Researcher: The target is a TNase-like domain-containing protein from Actinomycetota: MARRLVGLLLLLASCSAHQVQLTVQAPATFSSEPGGYEDVTVIRVIDGDTVEVRIEAVTPGPGAGFGEVGEEHRVRLIGIDTPETVKPASPVECFGKEASAAAEALLGGQQVRLVKDVEEVDGFERLLRYVYIGDELANARLVANGYAHAYTYPPNVRHSQLFVQLEHDARVGNRGLWSADTCNGED

The starting nanobody, numbered sequentially along the chain, is: QVQLVETGGGLVQAGGSLRLSCAASGNIFIILFMGWYRQAPGKQRELVAAIMPDGKTYYADSVQGRFTISRDNAKNAVYLQMNSLTPEDTAVYFCNAAFPSSRSSRGQEFYWGQGTQVTVSS

Co-folded model of the target and the binder:
């Protein structure tokens, strides 16, 4: 019985690709938000800190923005910055594809909740949001597992101290982009 | 090494004014943004005001119209003019600045001052 197909399974091209590691949980912070949010479907993951969503429902409050049910929007995850993969005129940065794969594994096709901070949109008309899967802050999960830097940009700073701490923890734990086997914290 | 030093805190009567100053010293090439936070007893530290590289400012709702942030790029300094003070403004005020990381083009390094006490008596 020829099992040469087993040898082709060693093509596990995935063997040459980074395996997404999302085992470090972020703190469950949804109950501490000020109230109000948008229920959305993630239509597409554009890169590690940017997704496209469709708004399915809006619960009024400070955490809900101006988007209406049925609208599709790009969303930029507040407080984090993943290595670049798709930016024109820029090289692909170390761990950029891995960060995109982690965001895809975490958020692709999911029903999630969006919570705004102070500013509704950035200069590219993307919604600025914290992204929740249940009570867990997906923005924080990516930082905790070493797929993103903490990135503070006022006035959207409600979770900035958490992100800075999680980045530190990921660095001292040599996770993701912080490992000497990947990027050693460098571009 | 960057250090931030706040001055200008103190005791003031309600309705009065104070001007806080924060000077950055050390090897300074680029400051990404500067801001003021405050922490009242029993409360979380909150952003009070920030000033961005393009001059855009942000103010917390509780201080809008009463406080003014400004910066002096030649002195690497940021100021907070605080007018019409009320007892609810009593807090330790912290200067904050963000700088580019030396390890990566994407990272940030944050520096905080030691804080300056502002006490507004009724």
């Amino acid at each position: 019985m020829a099992r040469r197909l087993v040898g082709l399974l060693l093509l596990l091209a995935s063997c040459s690709a980074h395996q997404v590691q999302l085992t470090v949980q972020a703190p469950a912070t949804f109950s501490s938000e000020p109230g109000g949010y948008e229920d959305v479907t993630v239509i597409r993951v554009i890169d590690g800190d940017t997704v496209e969503v469709r708004i399915e429902a809006v619960t009024p409050g400070p955490g809900a923005g101006f988007g209406e049910v049925g609208e599709e929007h790009r969303v930029r995850l507040i407080g984090i910055d993943t290595p670049e993969t798709v930016k024109p005129a820029s090289p692909v940065e170390c761990f950029g594809k891995e960060a995109s794969a982690a965001a895809e594994a975490l958020l692709g096709g999911q029903q999630v909740r969006l919570v705004k901070d102070v500013e509704e949109v950035d200069g590219f008309e993307r919604l600025l949001r914290y992204v929740y899967i249940g009570d867990e802050l997906a923005n924080a999960r990516l930082v905790a597992n070493g797929y993103a830097h903490a990135y503070t940009y006022p006035p959207n700073v409600r979770h900035s101290q958490l992100f800075v701490q999680l980045e530190h923890d990921a660095r001292v734990g040599n996770r993701g982009l912080w490992s000497a086997d990947t990027c050693n914290g460098e571009d | 090494q960057v250090q931030l030093v706040e001055t200008g805190g103190g005791l003031v009567q309600a309705g009065g004014s104070l001007r806080l100053s924060c000077a950055a010293s050390g090897n300074i090439f680029i400051i990404l943004f500067m801001g003021w936070y405050r922490q009242a007893p029993g409360k979380q530290r909150e952003l009070v005001a920030a000033i961005m590289p393009d001059g855009k400012t942000y103010y917390a709702d509780s201080v809008q119209g009463r406080f003014t942030i400004s910066r002096d790029n030649a002195k690497n300094a940021v100021y907070l003019q605080m007018n019409s003070l009320t007892p609810e403004d009593t807090a330790v005020y912290f200067c904050n600045a963000a700088f580019p990381s030396s390890r990566s083009s994407r990272g940030q390094e944050f520096y905080w001052g030691q804080g300056t006490q502002v006490t507004v008596s009724s």

Modeller: Every structure and outcome here is a computed prediction, and none is a laboratory measurement.

Researcher: What does p.Gln108Arg do in the binder's CDR3?

Modeller: Gln108 lies against target Tyr151 and Thr152 and hydrogen bonds to the Thr152 backbone. With arginine, predicted affinity falls sharply, and no reliable binding pose emerges. The longer, charged side chain probably cannot fit where the neutral amide does.

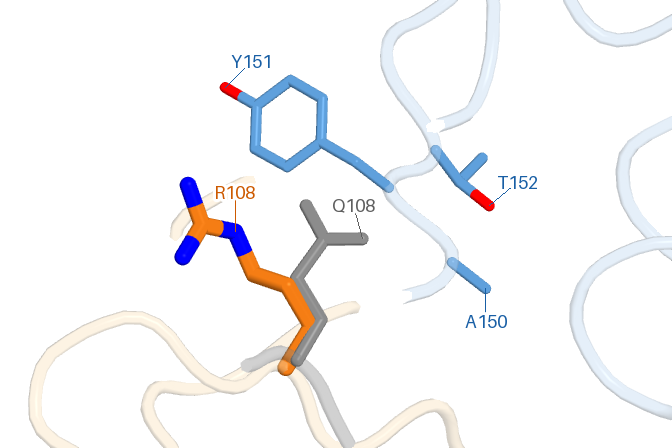
The p.Gln108Arg variant laid onto the earlier pose near target Tyr151 and Thr152, with the old side chain gray, the new one orange and target residues blue. The close-ups each come from a single predicted structure, whose polar contacts are dashed; the text goes by what most predictions agree on, which may be fewer bonds.

Researcher: And p.Ser105His, in the same loop?

Modeller: Binder Ser105 hydrogen bonds to target Asp187 through both backbone and side chain. Predicted affinity stays about level. Histidine keeps those bonds and adds some packing against Asp187, so either polar residue seems adequate. The starting design remains the current lead.

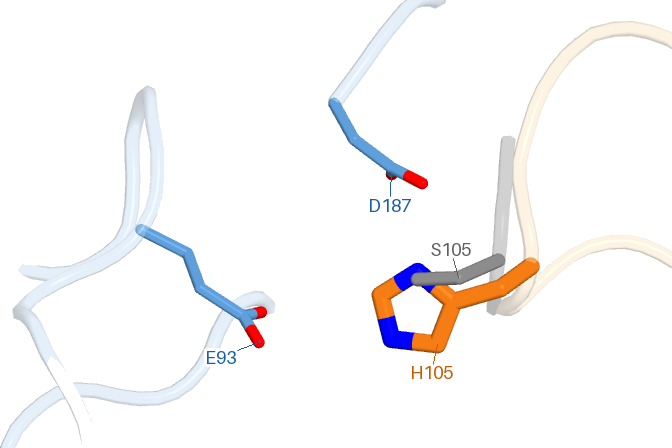
The p.Ser105His change with target Glu93 and Asp187.

Researcher: What about reversing a charge with p.Arg106Glu?

Modeller: Binder Arg106 forms salt bridges with target Asp81, Glu84 and Glu93, and rests against Asp81, Pro83 and His149. Here predicted affinity falls. Glutamate still packs into the site, but loses the salt bridges and puts a negative charge near Glu93. Binder Ser105 gains a hydrogen bond to Glu93, evidently too little to compensate.

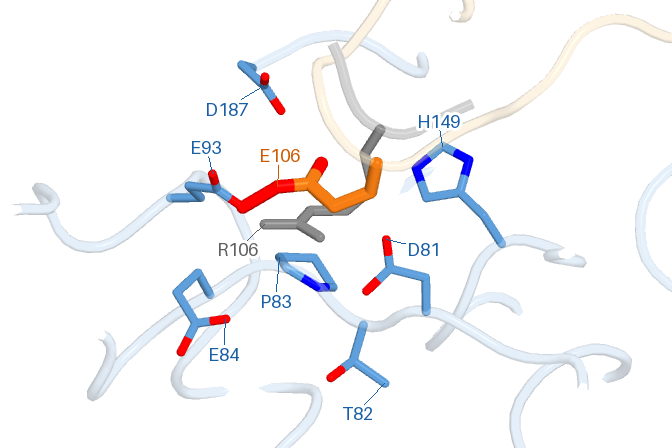
The p.Arg106Glu change among target Asp81, Glu84, Glu93 and His149.

Researcher: In CDR2, binder Tyr58 sits against target Pro155. How does p.Tyr58Ile fare?

Modeller: There is little difference in predicted affinity. Isoleucine contacts both Pro154 and Pro155, which suggests that a branched hydrocarbon can replace the aromatic ring against these prolines.

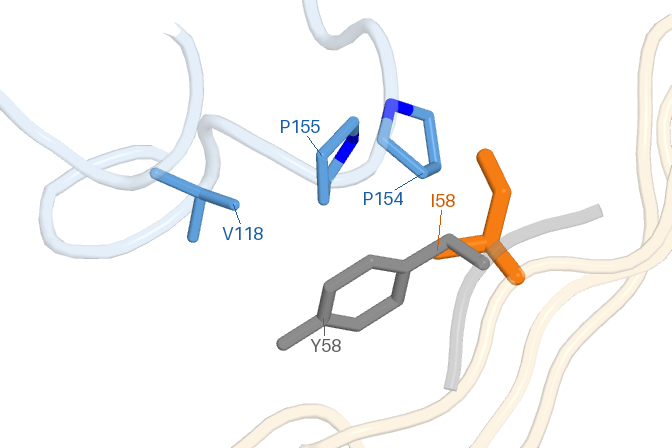
The p.Tyr58Ile change with target Val118, Pro154 and Pro155.

Researcher: What happens with p.Met52Glu, also in CDR2?

Modeller: Binder Met52 covers target Tyr153 and Pro154. Predicted affinity falls steeply, and the complex has no dependable pose. A carboxylate is costly to strip of water, and that largely nonpolar surface probably offers little in return.

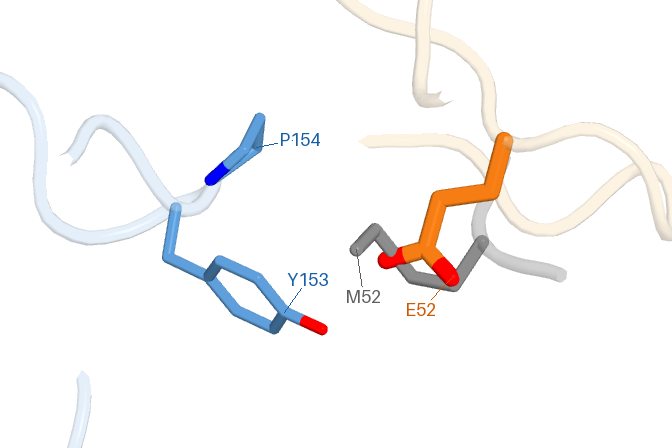
The p.Met52Glu change beside target Tyr153 and Pro154.

Researcher: Back at the binder arginine that pairs with target Asp81, Glu84 and Glu93, what does p.Arg106Lys give?

Modeller: Essentially unchanged predicted affinity. Lysine preserves those salt bridges, though it no longer touches Pro83. Taken with the glutamate variant, this suggests that positive charge matters more than arginine's particular shape.

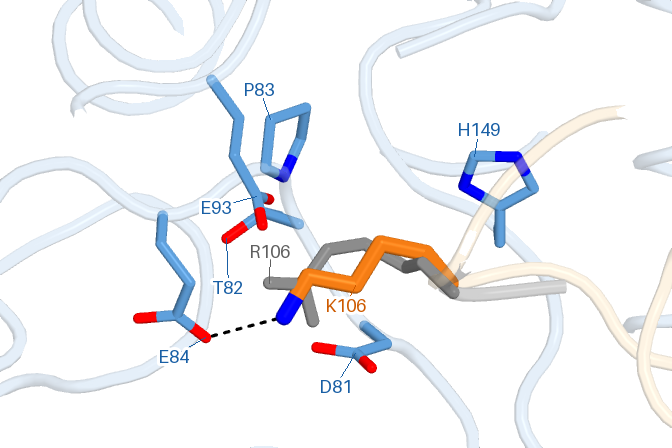
The p.Arg106Lys change among target Asp81, Pro83, Glu84 and Glu93.

Researcher: How does the CDR3 pair p.Arg103Ser/p.Phe110Met compare?

Modeller: Binder Arg103 sits near the like-charged target Arg171, while binder Phe110 lies on target Thr152 and Val164. Together the changes leave predicted affinity about where it was. Ser103 removes the like-charge pairing but only grazes the target, and Met110 touches Thr152 alone. Binder Ser105 also loses its backbone bond to target Asp187. Gains and losses may cancel, and neither change is kept.

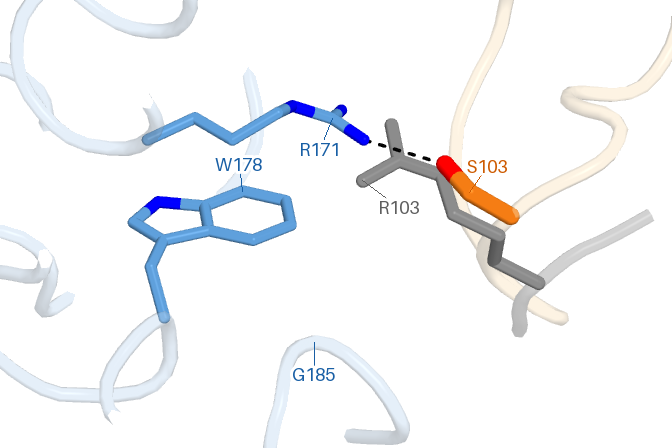
The p.Arg103Ser change near target Arg171, Trp178 and Gly185.

Researcher: What if the binder tyrosine against target Pro155 changes by p.Tyr58Gln?

Modeller: Then predicted affinity falls a long way, and the binder cannot be placed with confidence. Since isoleucine is tolerated and glutamine is not, the position probably needs a nonpolar surface against the proline.

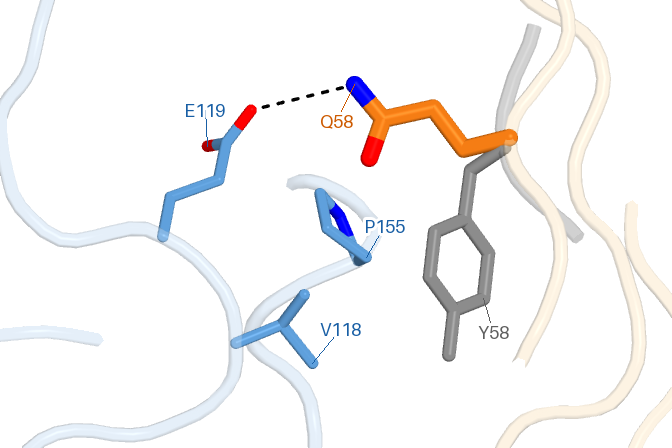
The p.Tyr58Gln change near target Val118, Glu119 and Pro155.

Researcher: And p.Tyr58Arg/p.Phe110Val?

Modeller: These replace the binder's ring on target Pro155 and its ring on target Thr152 and Val164. The fall in predicted affinity is large, with no trustworthy pose. Arginine at 58 may share glutamine's problem, or valine may be too short at 110. This variant cannot separate the two.

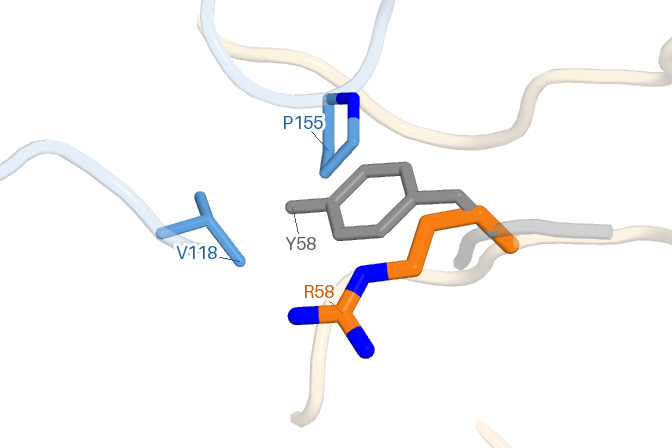
The p.Tyr58Arg change near target Val118 and Pro155.

Researcher: What does p.Ala50Gly do in CDR2?

Modeller: The methyl group of binder Ala50 touches target Pro154. Without it, predicted affinity falls heavily and no convincing pose remains. Glycine may leave a gap against the proline, or make the binder's strand too flexible.

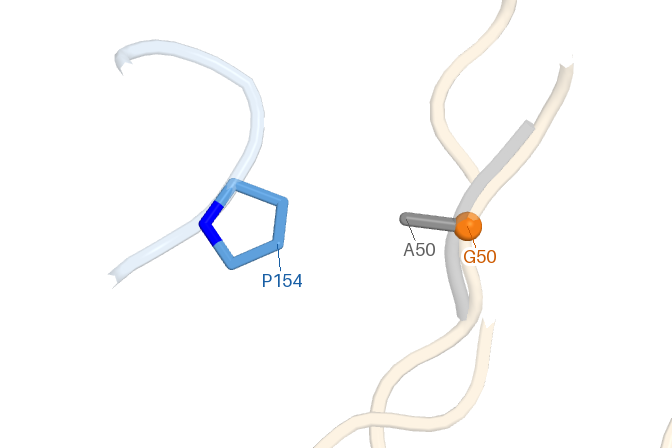
The p.Ala50Gly variant laid onto the earlier pose beside target Pro154.

Researcher: What about p.Phe110Met by itself, replacing the binder's ring on target Thr152 and Val164?

Modeller: Predicted affinity rises, and this variant becomes the current lead. Met110 touches only Thr152, and binder Arg106 loses contact with target Pro83, so the contacts do not explain the gain. A flexible side chain may simply fit more easily. The comparison also suggests that p.Arg103Ser offsets the benefit when the two are paired.

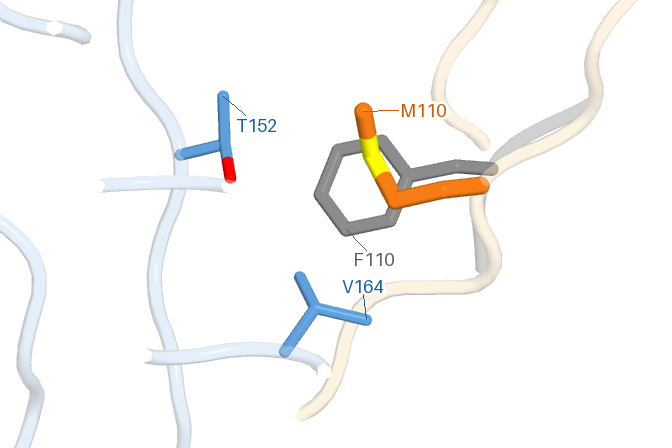
The p.Phe110Met change with target Thr152 and Val164.

Researcher: With Met110 in place, how does p.Phe33Asn in CDR1 fare?

Modeller: Binder Phe33 rests on target Thr152 and Pro154. Predicted affinity falls far below that of the current lead. Asparagine still touches Pro154 and hydrogen bonds to the Thr152 backbone, but the binder shifts, bringing its residues 98, 100 and 101 against target Tyr151 to Tyr153. In this setting, the new contacts apparently cannot replace the ring's bulk.

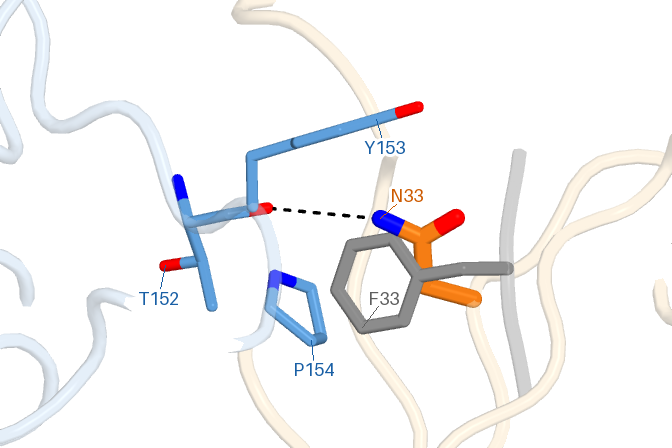
The p.Phe33Asn change with target Thr152, Tyr153 and Pro154.

Researcher: And p.Gly107Pro in CDR3?

Modeller: Binder Gly107 only brushes target His149. The variant's predicted affinity falls. Proline adds packing against target Asp81, His149 and Tyr151, while binder Arg103 and Ser104 lose hydrogen bonds to target Asn184 and Asp187. Its rigid ring may restrict a loop that benefits from glycine's freedom.

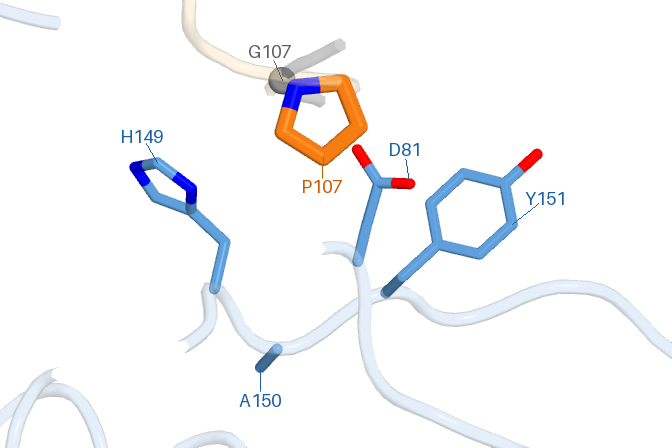
The p.Gly107Pro change near target Asp81, His149 and Tyr151, with the old binder laid onto the new pose.

Researcher: Binder Ser101 in CDR3 has no consistent contact with the target. What does p.Ser101Leu do?

Modeller: It leaves predicted affinity much the same. Leucine just skims target Arg171 and Trp178, probably burying too little surface to matter. Met110 is still the only change carried forward.

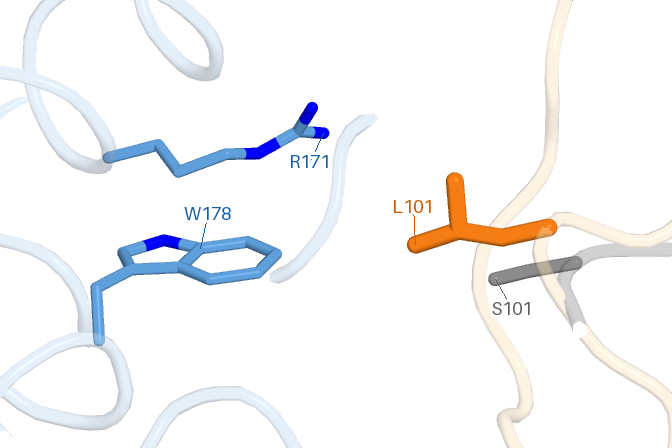
The p.Ser101Leu change near target Arg171 and Trp178.

Researcher: Binder Ala98, at the base of CDR3, also lacks a regular contact. What about p.Ala98Ile?

Modeller: With isoleucine, predicted affinity rises, making this the current lead. Ile98 reaches target Thr152 and the pose shifts. Binder Arg106 gains a salt bridge to target Asp187 and a backbone hydrogen bond to His149, although binder Arg103 and Ser104 give up hydrogen bonds. The larger nonpolar group likely fills empty space and seats the loop differently.

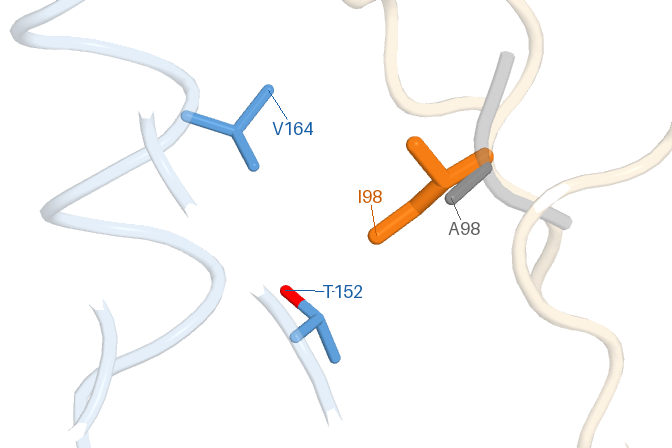
The p.Ala98Ile change with target Thr152 and Val164, with the old binder laid onto the new pose.

Researcher: On that background, what does p.Phe33Asn/p.Ser104Arg give?

Modeller: Binder Phe33 lies on target Thr152 and Pro154, while binder Ser104 is in only glancing contact with target Arg171, Trp178 and Gly185. Predicted affinity rises, and both changes join the current lead. Asn33 hydrogen bonds to the Thr152 backbone. Arg104 lies against target Glu186 and makes a backbone-to-backbone hydrogen bond with Asp187, and its charge may suit that acidic tail.

Asn33 is strongly unfavorable in the earlier variant, so context seems to matter. Ile98 might supply the packing on Thr152 that the ring provided, or Arg104 might outweigh a continuing cost. Neither change can be credited alone.

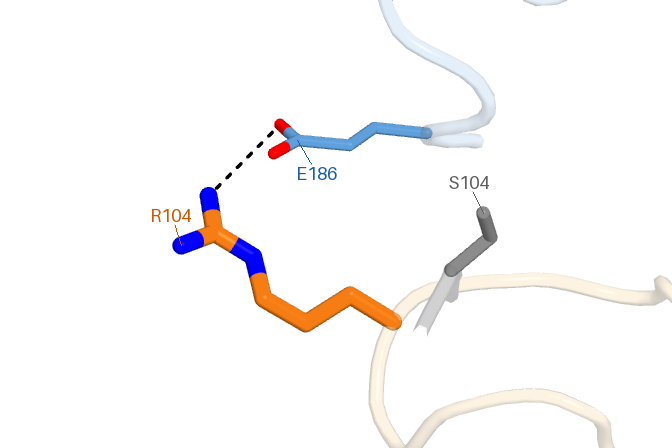
The p.Ser104Arg change beside target Glu186, with the old binder laid onto the new pose.

Researcher: How about p.Thr57Ile in CDR2?

Modeller: Binder Thr57 makes no lasting contact with the target. Predicted affinity hardly moves, and the change is not kept. Isoleucine stays clear of the target too, which probably explains the indifference, although binder Asp54 picks up a hydrogen bond to target Tyr153.

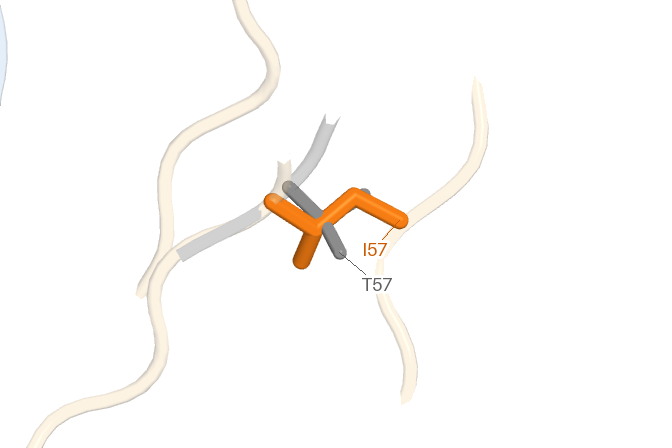
The p.Thr57Ile change, with no target residue close enough to draw.

Researcher: And p.Ile30Arg/p.Thr57Ile, which also alters CDR1?

Modeller: Neither original binder residue touches the target consistently. Predicted affinity falls sharply. The replacements make no steady contact either, yet the pose shifts, and binder Asn33, Ser101 and Arg104 lose contacts with target Thr152, Arg171 and Glu186, respectively. Since p.Thr57Ile alone is neutral, Arg30 is the likelier cause, perhaps by disturbing the shape of CDR1.

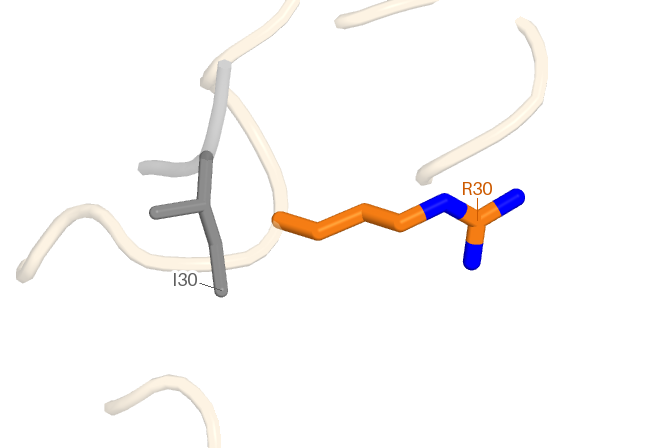
The p.Ile30Arg change, with the old binder laid onto the new pose and no target residue close enough to draw.

Researcher: Which design comes out best overall?

Modeller: The one carrying p.Phe33Asn/p.Ala98Ile/p.Ser104Arg/p.Phe110Met. Its predicted affinity is far above the starting design's, and its interface is modelled with confidence. Its sequence is: QVQLVETGGGLVQAGGSLRLSCAASGNIFIILNMGWYRQAPGKQRELVAAIMPDGKTYYADSVQGRFTISRDNAKNAVYLQMNSLTPEDTAVYFCNAIFPSSRRSRGQEMYWGQGTQVTVSS

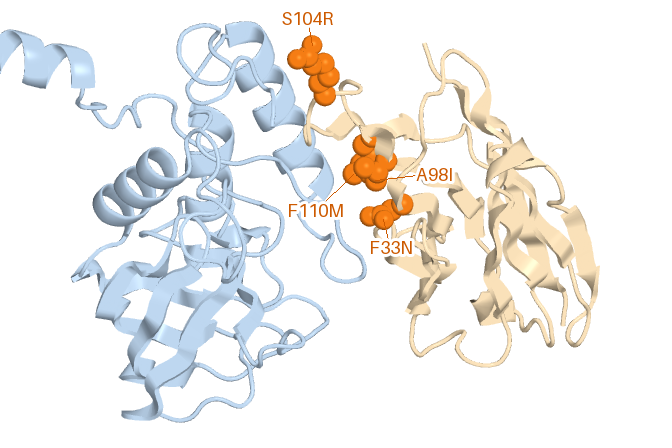
The whole final complex, with the target pale blue, the binder pale orange and the side chains that differ from the start as orange spheres.

Researcher: So what does this target want from a binder?

Modeller: The predictions favor nonpolar cover for target Tyr153, Pro154, Pro155 and Val157. Binder Ala50, Met52 and Tyr58 provide it, with isoleucine acceptable at 58, alongside framework Tyr37 and Leu47.

Around target Thr152, they favor packing from binder Ile98 and a hydrogen bond to the target backbone from Gln108. Binder Asn33 bonds there too, but is supported only in company with Ile98 and Arg104. Position 110 does best with methionine, which in the final model lies on the target helix at Ser160, Gln161 and Val164.

The target's acidic patch calls for arginine or lysine at binder position 106, where the final arginine pairs with Asp81, Glu93 and Asp187. Binder Arg104 and Ser105 hold the target's tail, and binder Glu109 pairs with target Arg171.

The predictions argue against glutamate at binder positions 52 or 106, glutamine at 58, glycine at 50, proline at 107, arginine at 108 and probably arginine at 30, even though that position has no steady contact with the target.